# Tuning an antibody against an ArsR-type helix-turn-helix protein

Target, an HTH arsR-type domain-containing protein: MSSTESPDLTRMRQSADEAGRLLKALGNPDRLLLLCLLSQGESHVGGLEERLGIGQPTLSQQLGVLRREGLVETRKDGKQVYYRISSPQALAVIQTLYRLYCAEDGQ

Starting antibody Fv, heavy (VH) and light (VL): VH: EVQLVESGGGLVQPGGSLRLSCAASGFTLRYYMIHWVRQAPGKGLEWVASIWRFFSLTYYADSVKGRFTISADTSKNTAYLQMNSLRAEDTAVYYCARRWTLLSPDEDYWGQGTLVTVSS VL: DIQMTQSPSSLSASVGDRVTITCRASQSISLFLAWYQQKPGKAPKLLIYSADSRASGVPSRFSGSRSGTDFTLTISSLQPEDFATYYCQQLNLESVTFGQGTKVEIK

Predicted starting complex, target first:
Amino acid sequence: MSSTESPDLTRMRQSADEAGRLLKALGNPDRLLLLCLLSQGESHVGGLEERLGIGQPTLSQQLGVLRREGLVETRKDGKQVYYRISSPQALAVIQTLYRLYCAEDGQ
Amino acid sequence: EVQLVESGGGLVQPGGSLRLSCAASGFTLRYYMIHWVRQAPGKGLEWVASIWRFFSLTYYADSVKGRFTISADTSKNTAYLQMNSLRAEDTAVYYCARRWTLLSPDEDYWGQGTLVTVSS
Amino acid sequence: DIQMTQSPSSLSASVGDRVTITCRASQSISLFLAWYQQKPGKAPKLLIYSADSRASGVPSRFSGSRSGTDFTLTISSLQPEDFATYYCQQLNLESVTFGQGTKVEIK
Repeated sequence: MSSTESPDLTRMRQSADEAGRLLKALGNPDRLLLLCLLSQGESHVGGLEERLGIGQPTLSQQLGVLRREGLVETRKDGKQVYYRISSPQALAVIQTLYRLYCAEDGQ
Repeated sequence: EVQLVESGGGLVQPGGSLRLSCAASGFTLRYYMIHWVRQAPGKGLEWVASIWRFFSLTYYADSVKGRFTISADTSKNTAYLQMNSLRAEDTAVYYCARRWTLLSPDEDYWGQGTLVTVSS
Repeated sequence: DIQMTQSPSSLSASVGDRVTITCRASQSISLFLAWYQQKPGKAPKLLIYSADSRASGVPSRFSGSRSGTDFTLTISSLQPEDFATYYCQQLNLESVTFGQGTKVEIK
């Protein structure tokens, strides 16, 4: 009846599961580009579609994944729905990726 | 080090044209939004235009739409502001900047500014 | 465009005073607000990003806070080098908006 896994290992596995889920959500070029745009500020669907050249329904599918995984959240302003980054963990990861692939700071 | 250097300011008559340059060093310009911000004498800061070359995005303030064109030459790591149909109210110091963002929150860089005077 | 209403337009204060400057955004802007300091003949200098985070090298007497669409810059004990004009700045993907500025003068 006793667990053979220590409480420390159990907590480590739970953290690894959360991190793995985050990395899967980020592992799509369109979703990374959406988060990159949203790092500049919140935007509504039409604004994102215009910027990335991604048409429906693909844009809605990718935003849906981001929202379901808690990486973005929405607010309404009249008939427009605005998306914004809502995950500190996602933000930290994409900051690192941006620095590795786009920054040329040679420090 | 990151640097932005504006040039091309000067005296021009109303209705005239001028092209400003923003030479970037210490980073690859195409990956970042670059902004032009102006300040009329004794006045506050006013955003003018932005470009994000990576996404082929440009944005303009309503006051300059149709008259100004922002562009970038990635081979020269330089952004430009083409100003046409200039008016007296366009007289200002023009700054280029790479602003802070959530991706680069503590990275905010401004040039020294270049003066544009539109006068008869 | 989002409008930023900054107040007061000017204030007089003595060294050691606590100074408070406020910006109100015309709509929700989440974390996309910064505070800048500008001295005559110089480009603006970033003090606070993401509403409440101090930029590198900025003294701890500067702090930012947010309540809904109201944002506050506080200088806890004014120093001689702090006499300058302060601007709030809002970022959206499509635009940048500055407050009209607050000139802090020696009394």

The heavy chain meets target helices around Cys36, Gln40 and Tyr98, while the light chain reaches toward target Gly41 and Arg84. Numbering runs sequentially along each chain. Every structure and every shift in binding here is computed, not measured. Each round alters the incumbent, the best design so far.

## Round 1: heavy L103E

Problem: What does a negative charge do here in CDR-H3?

Solution: The design is predicted to bind worse. Heavy Leu103 packs against target Cys36, Ser39, Ile94, Gln95 and Tyr98. Glutamate yields no reliable pose, perhaps because burying its charge is costly.

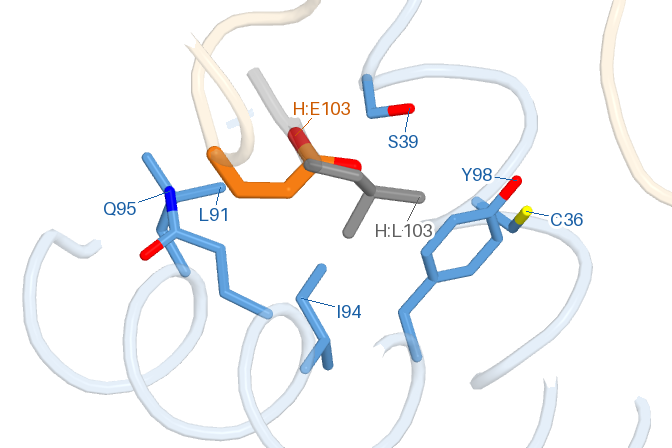
Heavy L103E, overlaid on the earlier pose, with the old side chain gray, the new orange, and target residues including Cys36, Ile94 and Tyr98 blue. The close-ups each come from a single predicted structure, whose polar contacts are dashed; only those that persist from model to model count as bonds in the text.

## Round 2: heavy T101N

Problem: How does an amide compare with threonine in CDR-H3?

Solution: The modelled interface improves, and this becomes the incumbent. Both residues rest against target Gln40, so the contacts leave the gain unexplained.

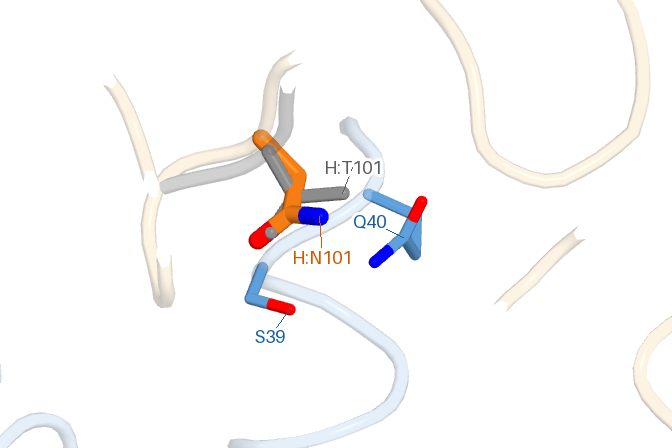
Heavy T101N beside target Ser39 and Gln40.

## Round 3: heavy N101R

Problem: What about arginine at the same position?

Solution: A large predicted loss follows. Asparagine's fit against target Gln40 gives way to an uncertain pose, suggesting little tolerance for a long, charged side chain.

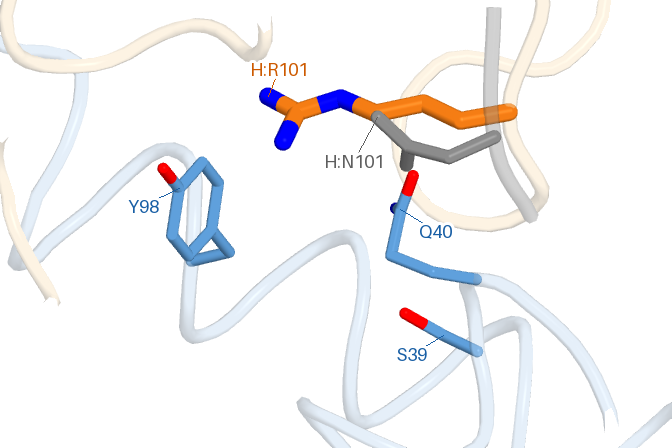
Heavy N101R with target Ser39, Gln40 and Tyr98.

## Round 4: heavy L57S

Problem: What happens when this CDR-H2 leucine becomes small and polar?

Solution: Predicted binding holds level. Serine keeps leucine's packing on target Arg51 and adds a hydrogen bond, which may merely replace one to water.

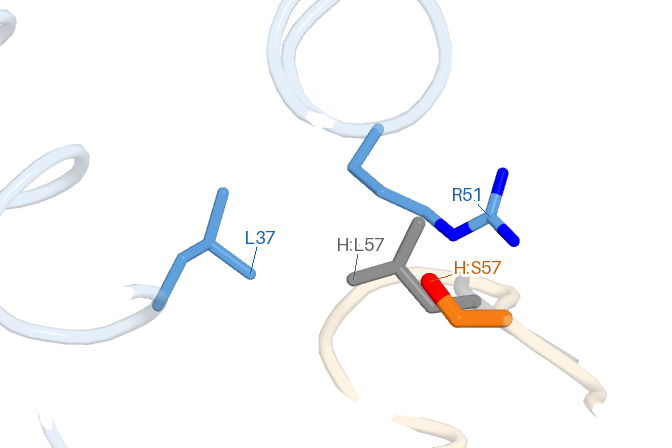
Heavy L57S near target Leu37 and Arg51.

## Round 5: heavy F54W

Problem: Does a larger ring matter here in CDR-H2?

Solution: The prediction hardly moves. Phenylalanine grazes target Leu33; tryptophan packs on target Cys102, but heavy Leu103 loses target Gln95, possibly an even trade.

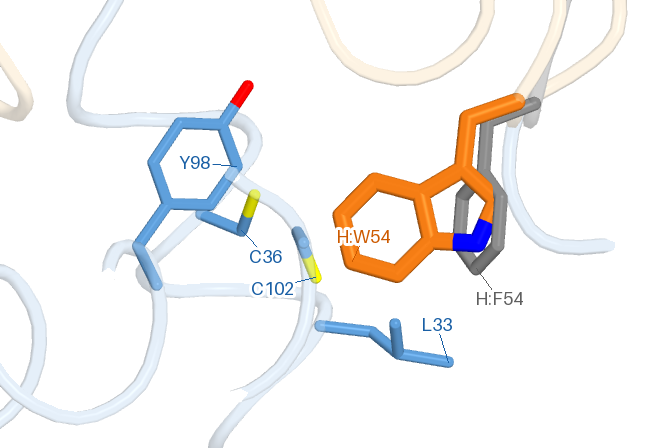
Heavy F54W with target Leu33 and Cys102.

## Round 6: heavy M33R

Problem: How does arginine fare in CDR-H1?

Solution: It ties with the incumbent in the model. Like methionine, it lies against target Gln40. Heavy Asn101 gains a hydrogen bond to that glutamine, while light Glu94 loses one to target Ser43.

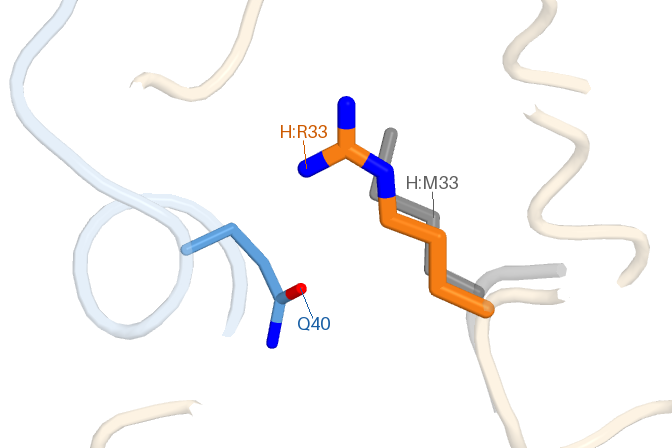
Heavy M33R beside target Gln40.

## Round 7: heavy Y32F

Problem: What is this CDR-H1 hydroxyl worth?

Solution: Predicted binding is essentially unchanged. Either ring packs on target Tyr98, so the hydroxyl appears dispensable.

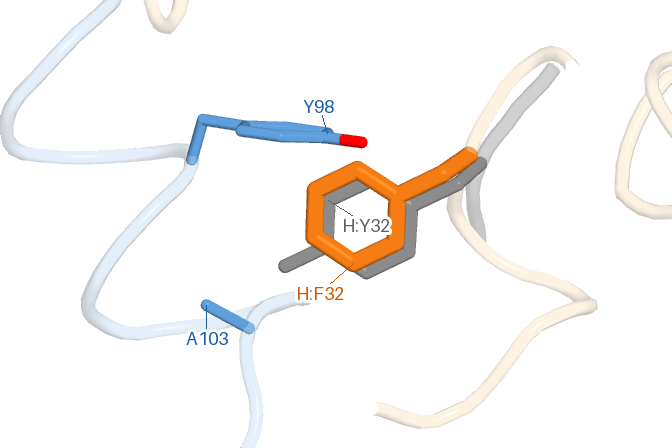
Heavy Y32F near target Tyr98 and Ala103.

## Round 8: heavy L103R

Problem: What does a positive charge do at this CDR-H3 position?

Solution: The modelled interface deteriorates. Arginine hydrogen-bonds to target Ser39 and Gln95 but gives up leucine's packing on target Cys36, and heavy Leu102 loses its backbone bond to target Gln95. With glutamate also disfavored, this pocket seems to prefer hydrocarbon.

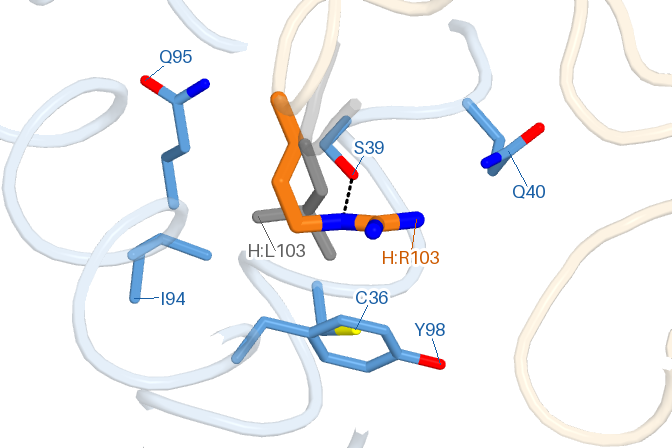
Heavy L103R among target Cys36, Ser39, Gln95 and Tyr98.

## Round 9: heavy F55I

Problem: How does a branched side chain compare with this CDR-H2 ring?

Solution: The result is a predicted loss. Phenylalanine covers target Leu33, Cys36, Leu37 and Leu52, whereas isoleucine only brushes Leu37. This greasy patch apparently needs the ring's reach.

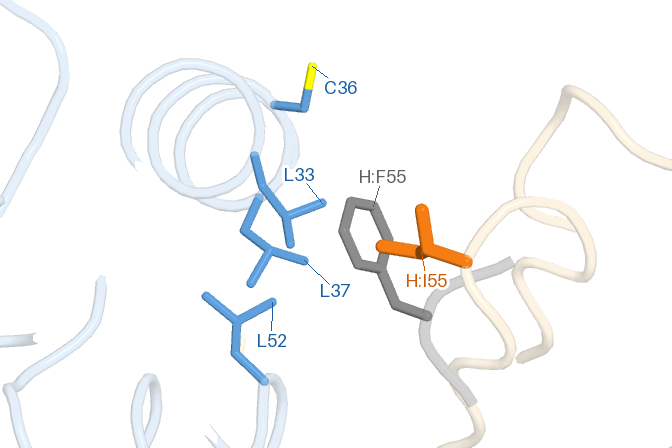
Heavy F55I facing target Leu33, Cys36, Leu37 and Leu52.

## Round 10: heavy R99M

Problem: What follows from removing this CDR-H3 charge?

Solution: Predicted binding stays about the same. Arginine's hydrogen bonds to target Gln40 vanish, and methionine finds no lasting partner. A salt bridge gained between light Glu94 and target Arg51 may compensate.

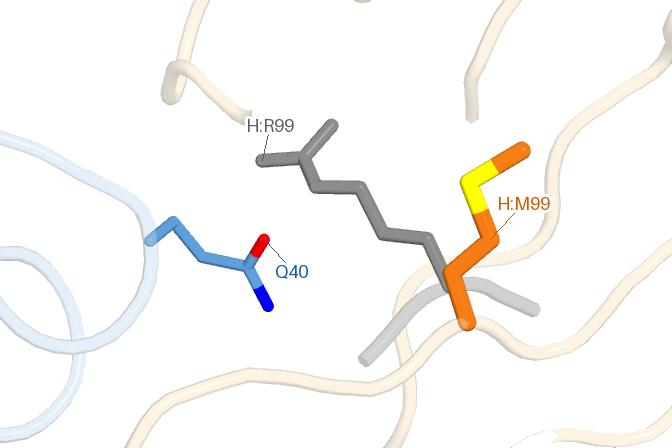
Heavy R99M near target Gln40.

## Round 11: light S28G

Problem: What if this CDR-L1 side chain disappears?

Solution: The model shows no clear difference. Serine hydrogen-bonds to target Arg75 and Arg84, which glycine scarcely reaches, so those bonds probably contribute little.

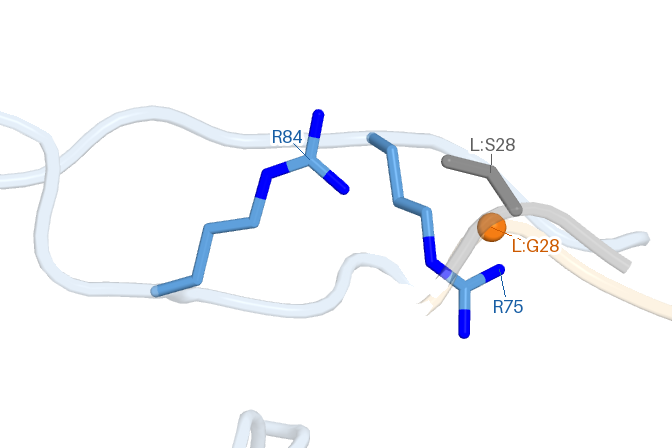
Light S28G with target Arg75 and Arg84.

## Round 12: heavy Y59L

Problem: How does leucine compare with this CDR-H2 tyrosine?

Solution: The prediction is a draw. Packing on target Arg51 fades, perhaps offset as light Phe32 meets target Arg84 and light Asn92 bonds to the backbone of target Gln40.

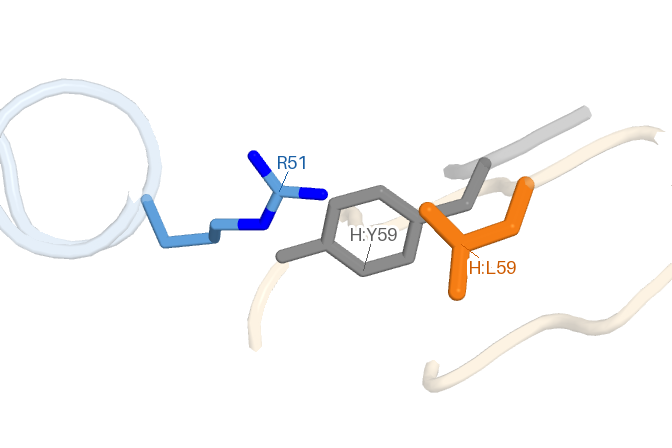
Heavy Y59L beside target Arg51.

## Round 13: heavy W52V

Problem: What does shrinking this CDR-H2 tryptophan do?

Solution: The modelled interface deteriorates sharply. Tryptophan spans target Cys36, Leu37 and Gln40; valine holds none of them, presumably leaving a gap. Light Leu91 also loses target Gln40.

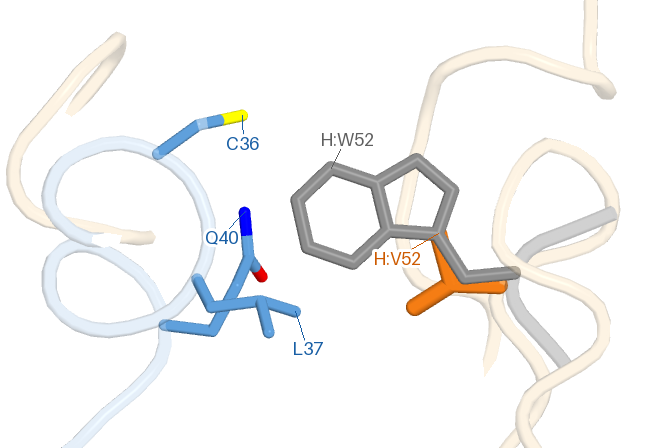
Heavy W52V opposite target Cys36, Leu37 and Gln40.

## Round 14: heavy L103I

Problem: How does leucine's isomer behave in CDR-H3?

Solution: It is predicted to bind about equally well. Isoleucine retains all of leucine's partners, suggesting that nonpolar bulk matters more here than branching.

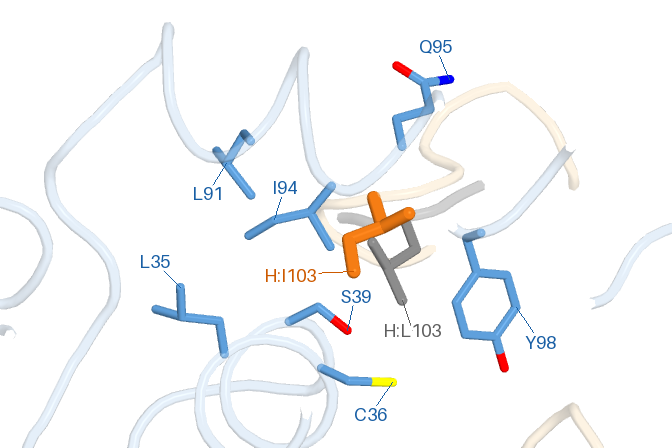
Heavy L103I among target Cys36, Ile94 and Tyr98.

## Round 15: light N92T

Problem: What does swapping polar residues in CDR-L3 do?

Solution: Little changes in the prediction. Both side chains merely skim target Gln40, Gly41 and Glu42, and contacts lost by heavy Tyr31 and light Leu91 carry no evident cost.

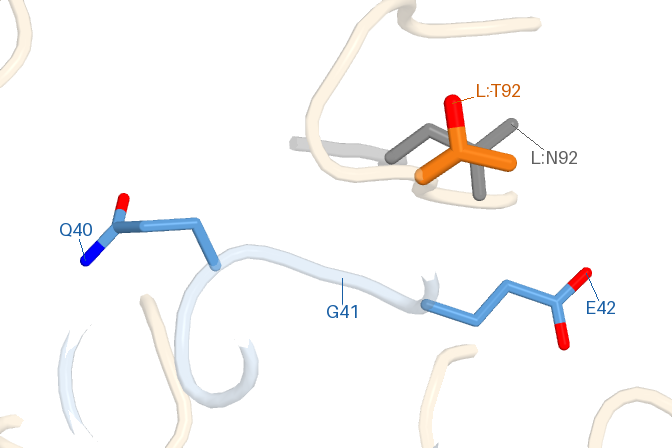
Light N92T near target Gln40, Gly41 and Glu42.

## Round 16: light F32Y

Problem: What does adding a hydroxyl in CDR-L1 do?

Solution: It brings a predicted gain and a new incumbent. Phenylalanine packs on target Gly41. Tyrosine extends that packing to target Glu42 and Arg84 and hydrogen-bonds to the backbone of target Leu38 and Ile85, which likely anchors the ring.

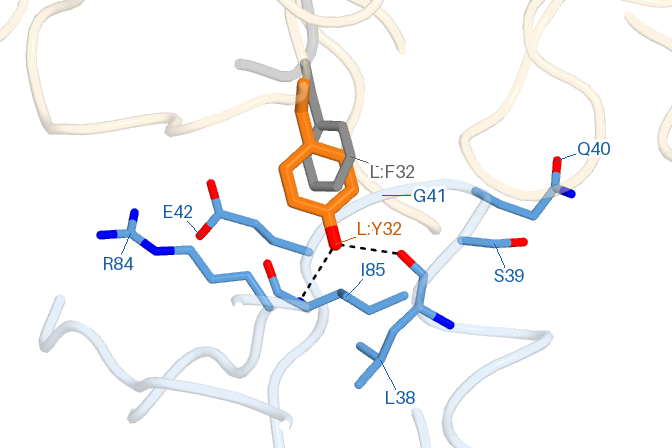
Light F32Y with target Leu38, Gly41, Arg84 and Ile85.

## Round 17: light I29S

Problem: How does serine compare with this CDR-L1 isoleucine?

Solution: The design is predicted to bind better and becomes the incumbent. Isoleucine hardly reaches target Glu42 and Arg84, whereas serine packs on Arg84. Neighboring contacts reshuffle, with light Ile2 meeting target Glu42, so the smaller residue may let the loop settle differently.

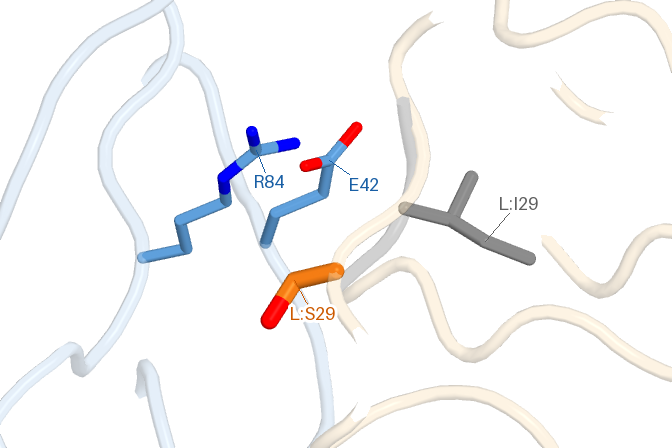
Light I29S near target Glu42 and Arg84.

## Round 18: heavy W52K

Problem: What does a long, charged side chain do here in CDR-H2?

Solution: Predicted binding weakens. Lysine loses tryptophan's hold on target Cys36 and Leu37 and only grazes target Gln40. Like valine, it seems unable to replace a broad aromatic face.

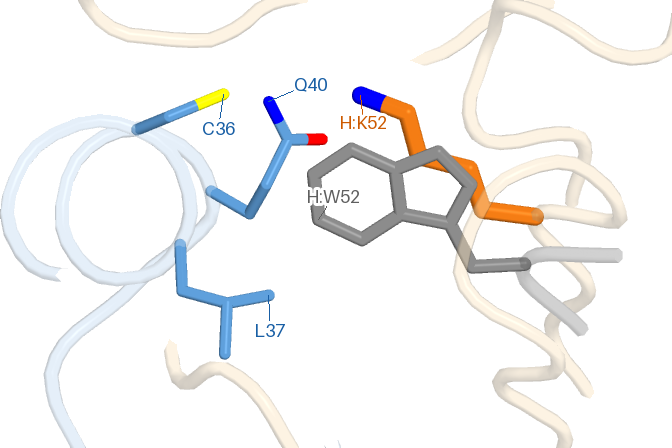
Heavy W52K opposite target Cys36, Leu37 and Gln40.

## What the target wants

The best design carries heavy T101N and light I29S/F32Y. It has a confidently modelled interface and is predicted to bind far better than the start.

Its sequence: VH: EVQLVESGGGLVQPGGSLRLSCAASGFTLRYYMIHWVRQAPGKGLEWVASIWRFFSLTYYADSVKGRFTISADTSKNTAYLQMNSLRAEDTAVYYCARRWNLLSPDEDYWGQGTLVTVSS VL: DIQMTQSPSSLSASVGDRVTITCRASQSSSLYLAWYQQKPGKAPKLLIYSADSRASGVPSRFSGSRSGTDFTLTISSLQPEDFATYYCQQLNLESVTFGQGTKVEIK

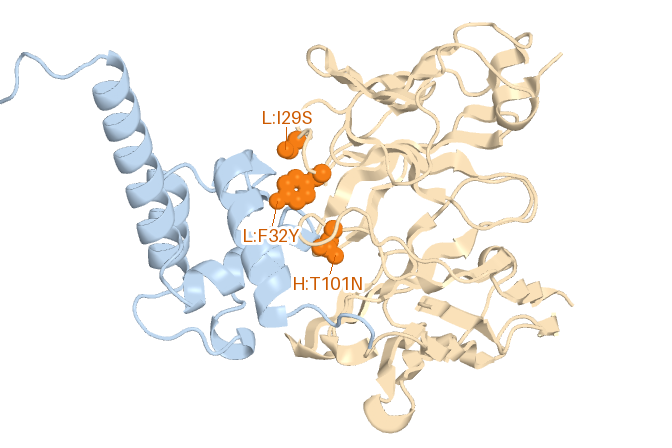
The final complex, target pale blue and binder pale orange, with changed side chains as orange spheres.

The predictions favor large aromatics, heavy Trp52 and Phe55, over the patch around target Leu37, and leucine or isoleucine at heavy 103 against target Cys36, Ile94 and Tyr98. Heavy Leu102, never varied, pairs its backbone with that of target Ser39. Beside target Gln40, asparagine is the preferred residue tried at heavy 101.

On the light chain, they favor Tyr32, which reaches the target's backbone at Leu38 and Ile85, and a small Ser29 beside target Arg84. Single changes at heavy 32, 33, 54, 57, 59 and 99 and light 28 and 92 make little predicted difference.

The models argue against losing the rings at heavy 52 and 55, putting either charge at heavy 103, or placing arginine at heavy 101.